# Fitting an antibody Fv to a Bifidobacterium DNA-binding protein

The target is a DNA-binding protein from Bifidobacterium, and the sequence shown may be only one of its domains. The binder is an antibody Fv, a paired heavy-chain and light-chain variable domain. Residues are numbered sequentially along each chain.

Target sequence: MGIQADELKDASRIPLKDRLAWTLPQAASLYGIDYDGLRQAVNQGDVDTFRPPSKRGTPSRRRIRREEMDRYIKTLEE

Starting design: VH: EVQLVQSGGGLVKPGGSLRLSCAASGITFRHKLVSWVRQAPGKGLEWVSVILFSGSIHYADSVKGRFTISRDNSKNTLYLQMNSLRAEDTAVYYCARVGYLGGLTIGFEYWGQGTLVTVSS VL: DIQMTQSPSSLSASVGDRVTITCRASQSVFIIVNWYQQKPGKAPKLLIYAADELASGVPSRFSGSGSETEFTLTISSLHPDDFATYYCQQKGVNGRSTFGQGTKVEIK

A model of the two together, with the target as the first chain:
Amino acid sequence: MGIQADELKDASRIPLKDRLAWTLPQAASLYGIDYDGLRQAVNQGDVDTFRPPSKRGTPSRRRIRREEMDRYIKTLEE
Amino acid sequence: EVQLVQSGGGLVKPGGSLRLSCAASGITFRHKLVSWVRQAPGKGLEWVSVILFSGSIHYADSVKGRFTISRDNSKNTLYLQMNSLRAEDTAVYYCARVGYLGGLTIGFEYWGQGTLVTVSS
Amino acid sequence: DIQMTQSPSSLSASVGDRVTITCRASQSVFIIVNWYQQKPGKAPKLLIYAADELASGVPSRFSGSGSETEFTLTISSLHPDDFATYYCQQKGVNGRSTFGQGTKVEIK
């Protein structure tokens, strides 16, 4: 999957709604939830994130996978 | 069949109050993004307020401190309490709920019929 | 906050014409941009969501495109039913929305 990550990670070419992962502001907007609440959940370890590989020494922004957002939303329904 | 039925509009003097209601059938408001959007006569659409899926509430700066959005899930009804009304609040007020596709929001798919609020001396 | 500026503010067109409406954001929009149709005395109707997806029941002559700061609604061949006012909307952080000022499409 490492080699395929470059092909899948050209996020600017994939429509936002079709991506497998998003930055925190994108995810909050797409799922219609509060951004500060999502950021707190991430900081508390309730929502898992990852950082995609970056080209050169600059840390990439955190992303949340679609499946993780779907799991998190279900916890809010209860 | 989906219906959002609004009520509570009318004529009020500046400084007065009104409460708008929006009752839904065929869809639910619980755990959904719901909003009020207004349109002054002859003008464009202006977002007013929202309740997010998470329950968080946000307002346009023009109404913050004067308007209160709320939802009664047992009655499947959205409310807008409008206090300290001004002439510039004159508008048709719409309630709206976003549509969903696979858990993602897709824009305001469902709209009420609109309720006219007139603020005039 | 992001401002959305539509152009043109109005246009006259004939049945069968190709119509293009542009919406420009004051800064890059990485969030949802939607398009609505509104006829006099009626509530808005969702046409396009997420810049380029047709809402349920919307004819295929409508299409959307764009990213970041510039978004376009196109009607490939105008029908009599399409004479209306069109609005773009961006949905920002925390559900805050900004609508464009509208584009009125009138019969020539």
């Amino acid at each position: 999957m490492g080699i395929q990550a470059d092909e899948l990670k050209d996020a600017s070419r994939i429509p936002l709604k079709d991506r497998l992962a998003w930055t925190l502001p994108q995810a909050a907007s797409l799922y219609g939830i509060d951004y500060d609440g999502l950021r707190q959940a991430v900081n508390q370890g309730d929502v898992d994130t990852f950082r995609p590989p970056s080209k050169r020494g600059t840390p990439s922004r955190r992303r949340i996978r679609r499946e993780e957002m779907d799991r998190y939303i279900k916890t809010l329904e209860e | 069949e989906v219906q959002l039925v609004q009520s509570g509009g009318g004529l009020v003097k500046p400084g007065g109050s009104l409460r708008l209601s929006c009752a839904a059938s065929g869809i639910t408001f619980r755990h959904k993004l719901v909003s009020w959007v207004r349109q002054a006569p002859g003008k464009g659409l202006e977002w007013v307020s929202v309740i997010l899926f998470s329950g968080s509430i946000h307002y346009a700066d023009s109404v913050k401190g004067r308007f209160t959005i709320s939802r009664d899930n047992s009655k499947n009804t959205l409310y807008l309490q409008m206090n300290s009304l001004r002439a510039e609040d004159t508008a048709v007020y719409y309630c709206a709920r976003v549509g969903y596709l696979g858990g993602l929001t897709i824009g305001f798919e469902y709209w009420g019929q609109g309720t006219l609020v007139t603020v005039s001396s | 906050d992001i401002q959305m500026t539509q152009s043109p503010s109005s246009l006259s067109a004939s049945v069968g014409d190709r119509v293009t409406i542009t919406c420009r954001a004051s800064q890059s929009v990485f969030i949802i941009v939607n398009w609505y149709q509104q006829k006099p005395g009626k509530a808005p109707k969702l046409l396009i969501y997420a810049a380029d997806e047709l809402a349920s029941g919307v004819p295929s002559r409508f299409s959307g495109s764009g990213s970041e700061t510039e978004f376009t609604l196109t009607i490939s061949s105008l029908h009599p039913d399409d004479f209306a006012t069109y609005y773009c909307q961006q949905k920002g952080v925390n559900g805050r929305s900004t609508f464009g000022q509208g584009t009125k499409v009138e019969i020539k």

No binding result described here was measured; the structures and the outcomes alike came out of computation.

## The site on the target

The site combined helical residues, including Leu16, Lys17, Gln26, Ser29, Leu30, Tyr31, Asp70 and Ile73, with a loop at Gly32, Ile33 and Asp34. In the starting model, the heavy-chain CDR-H2 covered that loop and CDR-H3 reached Lys17, Leu30 and Tyr31. The light chain lay along Lys17, Pro25, Gln26, Ser29 and Tyr35. Each design below was compared with the parent, meaning the best design so far, which at first was the starting design.

## Heavy-chain Leu52 and Thr105

The first design combined heavy-chain Leu52Thr + Thr105Leu. Leu52, in CDR-H2, lay against target Gly32, Ile33 and Asp34. Thr105, in CDR-H3, hydrogen-bonded through its side chain to the backbones of Ser29 and Leu30, and its own backbone paired with Leu30. The predicted effect was negative, and the parent stayed. Neither new side chain could be placed reliably. The swap probably cost nonpolar contact at 52 and hydrogen bonding at 105, but the two effects cannot be separated.

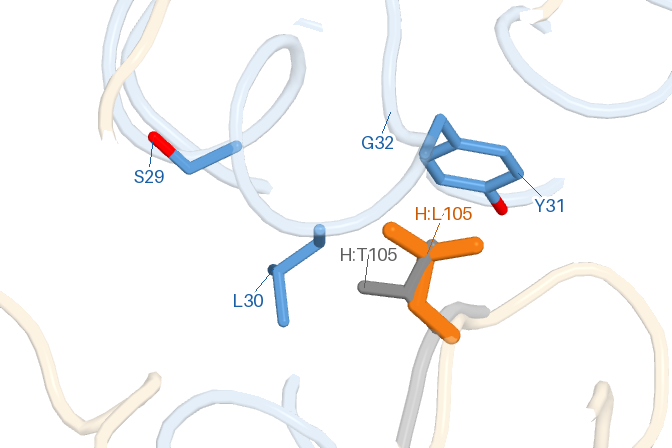
Heavy-chain Thr105Leu, with the old side chain in gray, the new one in orange and target Ser29, Leu30, Tyr31 and Gly32 in blue. Each close-up shows one of several predicted models, with close polar atoms joined by dashes; only those that persist from model to model count as bonds in the text.

## Light-chain Asn94

Next came light-chain Asn94His. Asn94, in CDR-L3, hydrogen-bonded through its side chain to the backbone of target Tyr35. The predicted effect was neutral, so the parent was kept. His94 lay against Tyr35 instead, perhaps exchanging a polar contact for an aromatic one of similar worth. Elsewhere, light-chain Val93 gained contact with Pro25, while heavy-chain Ser54 lost a hydrogen bond to the backbone of Asp34.

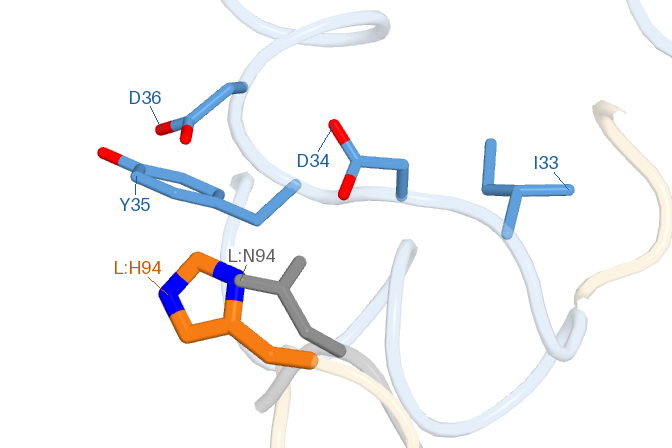
Light-chain Asn94His beside target Ile33, Asp34, Tyr35 and Asp36.

## Heavy-chain Leu104 at the helices

Heavy-chain Leu104Arg changed a CDR-H3 residue that rested on target Lys17, Leu30 and Tyr31. Its predicted effect was negative and the parent was unchanged. The model gave Arg104 no dependable position. A likely reason is that a charged side chain replaced a nonpolar one, with Lys17 of like charge nearby.

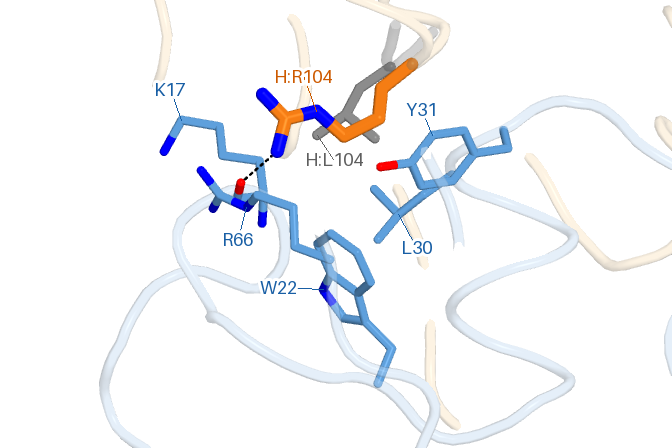
Heavy-chain Leu104Arg with target Lys17, Trp22, Leu30, Tyr31 and Arg66.

Heavy-chain Leu104Gln tested an uncharged polar residue against the same three target residues. Again the predicted effect was negative, and the parent remained. Gln104 could not be positioned with confidence either. Since Gln carries no charge, lost nonpolar character probably matters here too.

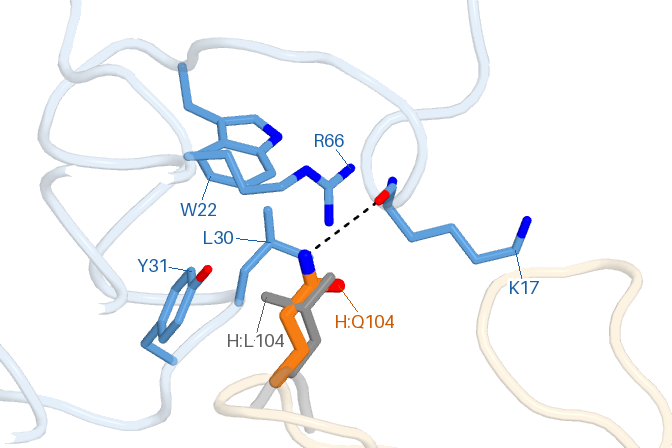
Heavy-chain Leu104Gln with target Lys17, Trp22, Leu30, Tyr31 and Arg66.

## Heavy-chain residue 103

One position earlier in CDR-H3, heavy-chain Gly103Tyr replaced a residue that made only marginal contact with target Leu30 and Tyr31. The predicted effect was strongly positive, and this design became the parent. Tyr103 settled against Tyr31, Asp70 and Ile73. The large aromatic side chain probably filled space that glycine had left open. The gain came even though heavy-chain Ser54 lost its hydrogen bond to the Asp34 backbone.

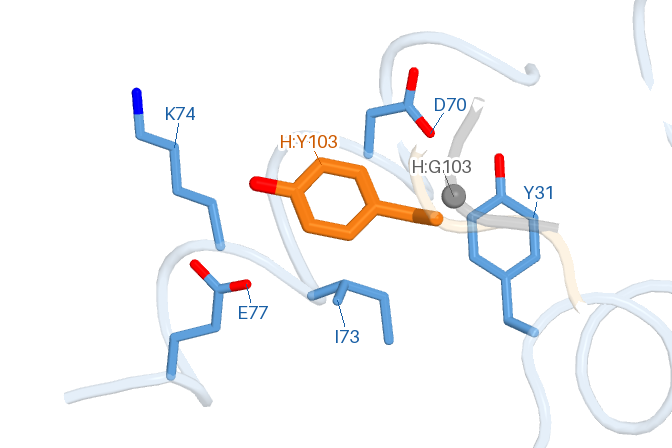
Heavy-chain Gly103Tyr with target Tyr31, Asp70, Ile73, Lys74 and Glu77.

## Heavy-chain Ser56 and target Asp34

Heavy-chain Ser56Arg, in CDR-H2, put a positive charge where a small serine had rested on target Asp34. The predicted effect was negative, and the Tyr103 design stayed the parent. Arg56 did form a salt bridge with Asp34. However, heavy-chain Leu52 lost contact with Gly32, and light-chain Lys91 lost its backbone hydrogen bond to Ser29. Those losses may have outweighed the new charge pair.

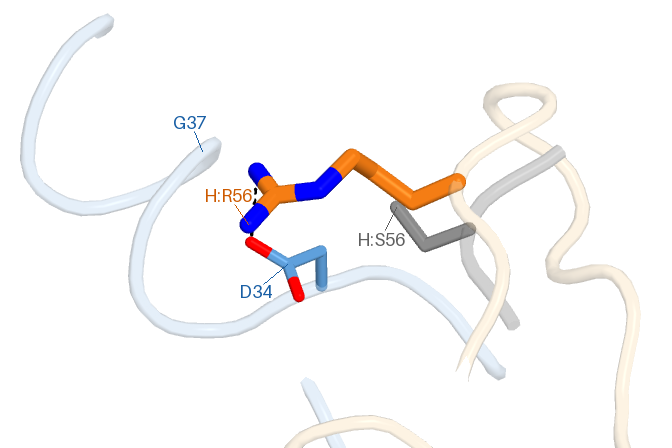
Heavy-chain Ser56Arg with target Asp34 and Gly37.

## Heavy-chain Thr105 alone

Heavy-chain Thr105Gly removed a side chain that, in this parent, hydrogen-bonded to the backbone of target Leu30. The residue's own backbone also paired with Leu30. The predicted effect was negative, and the parent was retained. Gly105 kept the backbone pairing but had no side chain to make the other bond, which is the likeliest cost. New contacts by neighboring residues, including Leu104 with Trp22, did not make up for it.

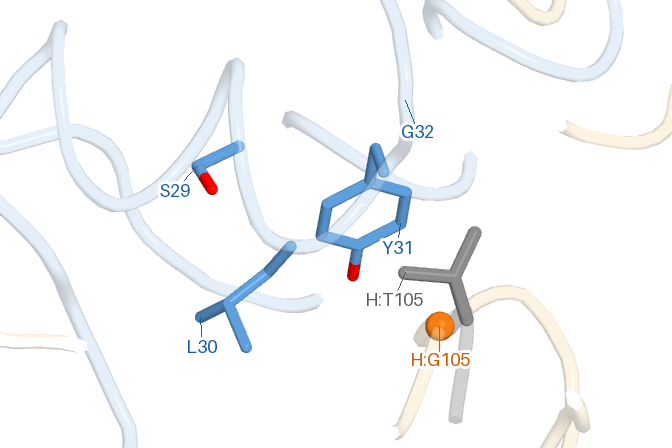
Heavy-chain Thr105Gly with target Ser29, Leu30, Tyr31 and Gly32.

## Heavy-chain Ser56 with light-chain Glu53

A paired design carried heavy-chain Ser56Phe + light-chain Glu53Asn. Ser56 touched target Asp34. Glu53, in CDR-L2, formed a salt bridge with Lys17 but also sat near the like-charged Asp18. The predicted effect was neutral, and the parent did not change. Phe56 still lay against Asp34, and Asn53 still touched Lys17 without the salt bridge. Removing Glu53's charge gave up an attraction and a repulsion together, which may be why little changed overall.

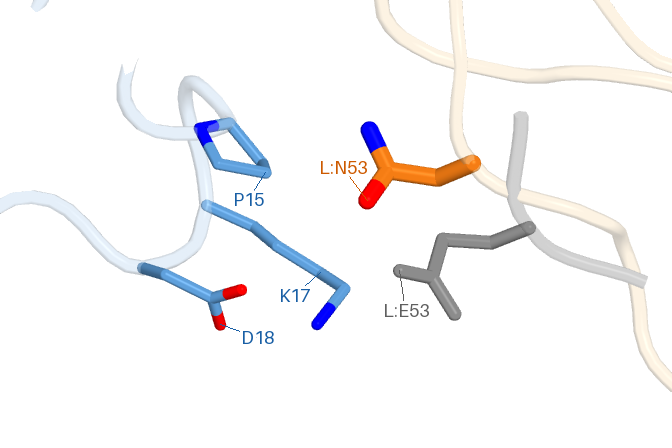
Light-chain Glu53Asn with target Pro15, Lys17 and Asp18.

## Heavy-chain Thr105 with light-chain Asn94

Heavy-chain Thr105Ile + light-chain Asn94Gly altered two residues whose side chains hydrogen-bonded to target backbone, Thr105 at Leu30 and Asn94 at Tyr35. The predicted effect was negative; the parent held. Ile105 kept its backbone pairing with Leu30 and gained contact with Gly32, while Gly94 had no lasting contact with the target. Both side-chain hydrogen bonds were gone, a plausible shared cause.

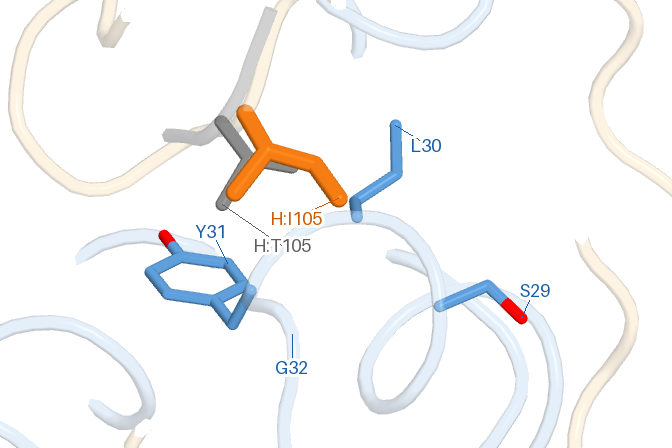
Heavy-chain Thr105Ile with target Ser29, Leu30, Tyr31 and Gly32.

## Heavy-chain Leu104 with light-chain Lys91

Heavy-chain Leu104Asp + light-chain Lys91Tyr came next. Leu104 still covered target Lys17, Leu30 and Tyr31, and Lys91, in CDR-L3, hydrogen-bonded to Ser29 through both backbone and side chain. The predicted effect was strongly negative, leaving the parent in place. Neither replacement had a trustworthy position in the model. Charged Asp is a poor substitute for nonpolar Leu beside Leu30, but the share owed to Lys91Tyr is unknown.

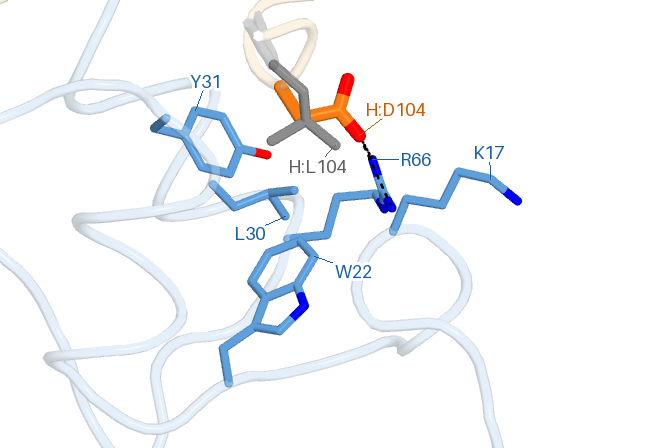
Heavy-chain Leu104Asp with target Lys17, Trp22, Leu30, Tyr31 and Arg66.

## Heavy-chain Tyr103 and Leu104 together

Heavy-chain Tyr103Glu + Leu104Ala changed neighbors in CDR-H3. Tyr103 lay on target Tyr31, Asp70 and Ile73, and Leu104 on Lys17, Leu30 and Tyr31. The predicted effect was strongly negative, and the parent was not replaced. Neither new side chain was placed with confidence. The pair gave up aromatic and nonpolar bulk, and Glu103 also brought a negative charge toward Asp70; the contributions cannot be divided.

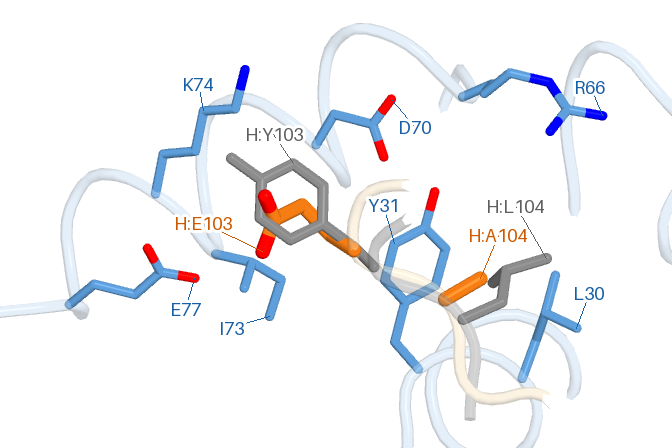
Heavy-chain Tyr103Glu and Leu104Ala with target Leu30, Tyr31, Arg66, Asp70, Ile73, Lys74 and Glu77.

## Heavy-chain Leu104 with light-chain Phe30

Heavy-chain Leu104Arg returned, now in the Tyr103 parent and joined by light-chain Phe30Leu. Phe30, in CDR-L1, rested on target Pro25 and Gln26; Leu104 had its usual three partners. The predicted effect was negative, so the parent carried on. This time Arg104 was placed, hydrogen-bonding to the Lys17 backbone and touching Trp22 and Tyr31, but it lay close to like-charged Arg66. Leu30 of the light chain made only slight contact with target Leu16. Charge repulsion and lost aromatic contact may both have contributed.

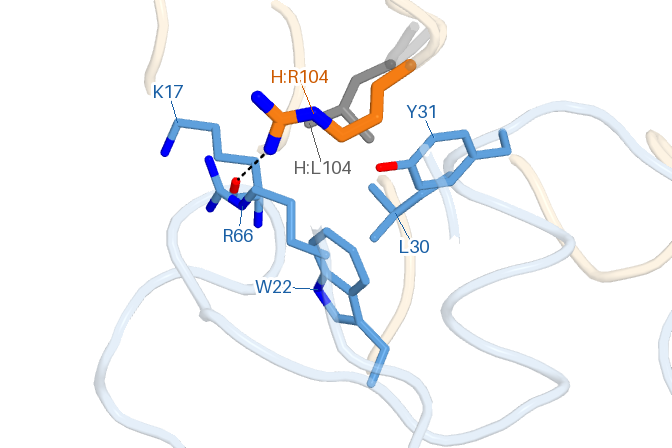
Heavy-chain Leu104Arg with target Lys17, Trp22, Leu30, Tyr31 and Arg66.

## Heavy-chain Ser54 and Ser56

Heavy-chain Ser54Asp + Ser56Asn changed two CDR-H2 serines near target Asp34: Ser54 grazed it, and Ser56 rested on it. The predicted effect was positive, and this design became the parent. Asp54 touched Ile33 and hydrogen-bonded through its side chain to the Asp34 backbone, while Asn56 kept the contact with Asp34. The new hydrogen bond is a reasonable explanation, though the mutations were not tested apart.

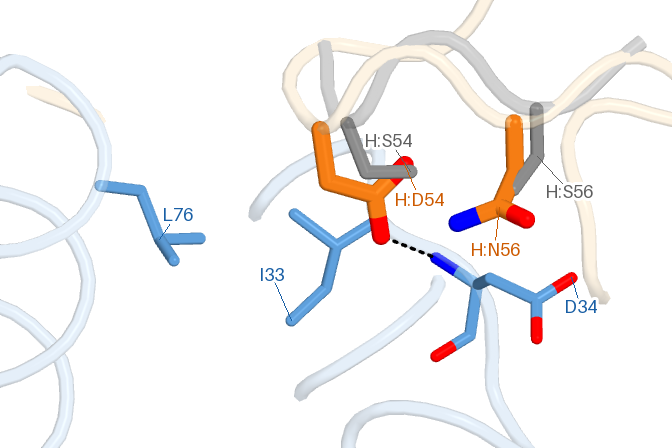
Heavy-chain Ser54Asp and Ser56Asn with target Ile33, Asp34 and Leu76.

## Heavy-chain Phe53 with light-chain Ile32 and Val93

Heavy-chain Phe53Gly + light-chain Ile32Phe + Val93Ala touched three loops. Phe53, in CDR-H2, paired its backbone with target Gly32 and covered Ile33, Ile73, Leu76 and Glu77. Ile32, in CDR-L1, lay on Leu16 and Leu30, and Val93, in CDR-L3, on Tyr35. The predicted effect was positive, and the triple mutant became the parent. Gly53 kept only the backbone pairing, Ala93 had no steady contact, and Phe32 met Gln26, Ser29 and Leu30. Light-chain Glu53 exchanged its Lys17 salt bridge for a hydrogen bond to the Leu16 backbone. Larger aromatic contact at Phe32 may have helped, but no single mutation can be credited.

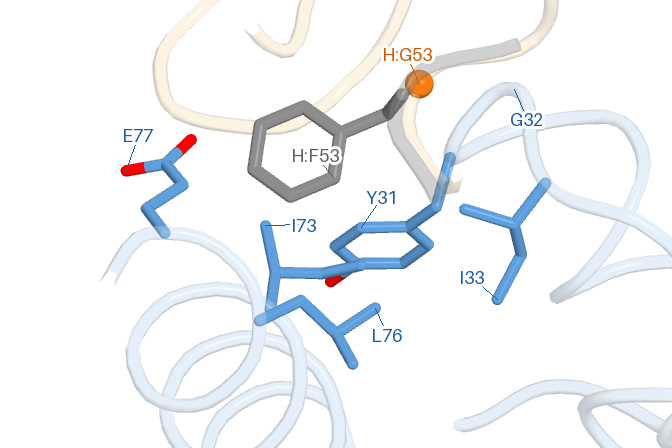
Heavy-chain Phe53Gly with target Tyr31, Gly32, Ile33, Ile73, Leu76 and Glu77.

## Heavy-chain Leu52 with light-chain Asn94

Heavy-chain Leu52Trp + light-chain Asn94Ser revisited two contact residues: Leu52 on target Gly32, Ile33 and Asp34, and Asn94 hydrogen-bonded to the Tyr35 backbone. The predicted effect was strongly negative, and the parent was kept. Trp52 touched the same three residues, so its own contacts do not explain the drop. Ser94 had no steady contact, and light-chain Tyr49 and Glu53 lost theirs with Leu16. Trp's much greater size may have disturbed the fit.

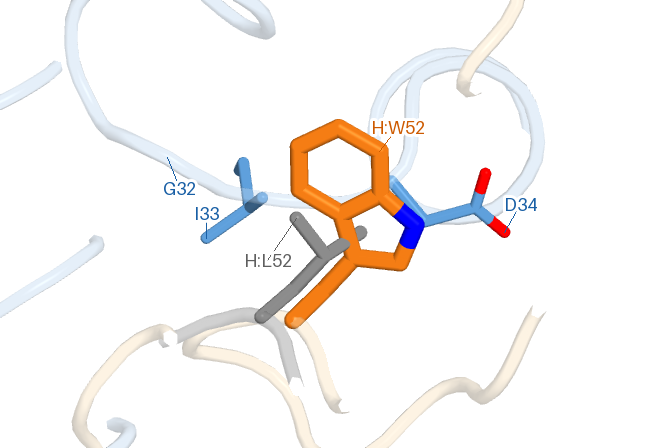
Heavy-chain Leu52Trp with target Gly32, Ile33 and Asp34.

## Heavy-chain Leu52 alone

Heavy-chain Leu52Ile changed only the residue resting on target Gly32, Ile33 and Asp34. The predicted effect was strongly negative, and the parent stood. Ile52 kept Ile33 and Asp34 but lost Gly32. Nearby, Gly53 lost its backbone pairing with Gly32, and Asp54 lost both its contacts. Ile is as nonpolar as Leu, so the difference in side-chain shape is the likelier cause.

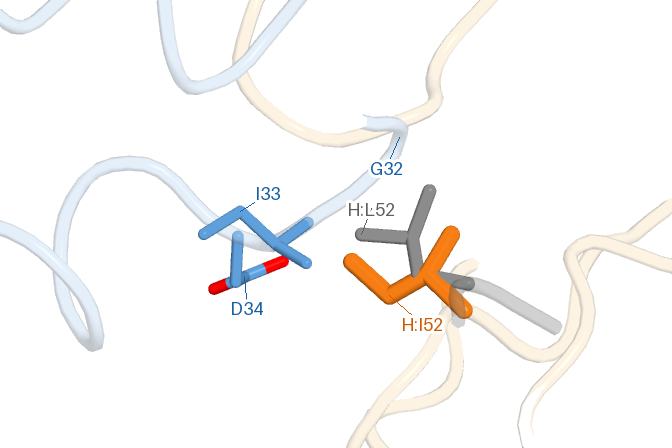
Heavy-chain Leu52Ile with target Gly32, Ile33 and Asp34.

## The best design and what this target wants

The best design overall was the triple mutant, which carried heavy-chain Phe53Gly, Ser54Asp, Ser56Asn and Gly103Tyr with light-chain Ile32Phe and Val93Ala. Its predicted gain over the starting design was large.

Final design: VH: EVQLVQSGGGLVKPGGSLRLSCAASGITFRHKLVSWVRQAPGKGLEWVSVILGDGNIHYADSVKGRFTISRDNSKNTLYLQMNSLRAEDTAVYYCARVGYLGYLTIGFEYWGQGTLVTVSS VL: DIQMTQSPSSLSASVGDRVTITCRASQSVFIFVNWYQQKPGKAPKLLIYAADELASGVPSRFSGSGSETEFTLTISSLHPDDFATYYCQQKGANGRSTFGQGTKVEIK

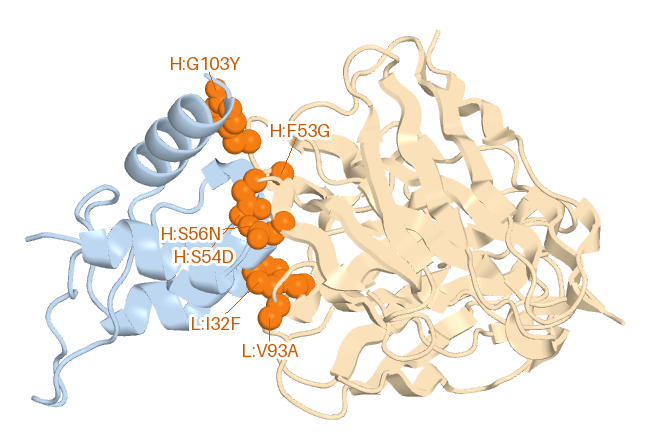
The whole final complex, with the target in pale blue, the binder in pale orange and the side chains that differ from the start as orange spheres.

The predictions favor a CDR-H3 that presents a large aromatic at heavy-chain 103, toward target Tyr31, Asp70 and Ile73, followed by leucine at 104. Every polar, charged or smaller residue tried at 104 scored worse, although some came with other mutations. Threonine suits 105, where its side chain can bond to the Leu30 backbone; glycine alone was worse there.

In CDR-H2, leucine at 52 is best left alone: isoleucine by itself was strongly unfavorable, and threonine and tryptophan did poorly in pairs. Asp54 with Asn56 was favored beside the Asp34 loop, but only as a pair. Arginine at 56 shows that a new salt bridge need not improve the prediction. Glycine at 53 was tolerated within the triple mutant, where its backbone still paired with Gly32.

On the light chain, the evidence is softer. An aromatic at 32 is promising but untested alone. Asparagine or histidine at 94 looked equivalent, while glycine and serine there appeared only in poorer pairs. Overall, the predictions favor nonpolar and aromatic side chains against the helices and hydrogen bonds to the exposed backbone, and they advise against placing positive charge near Lys17 and Arg66.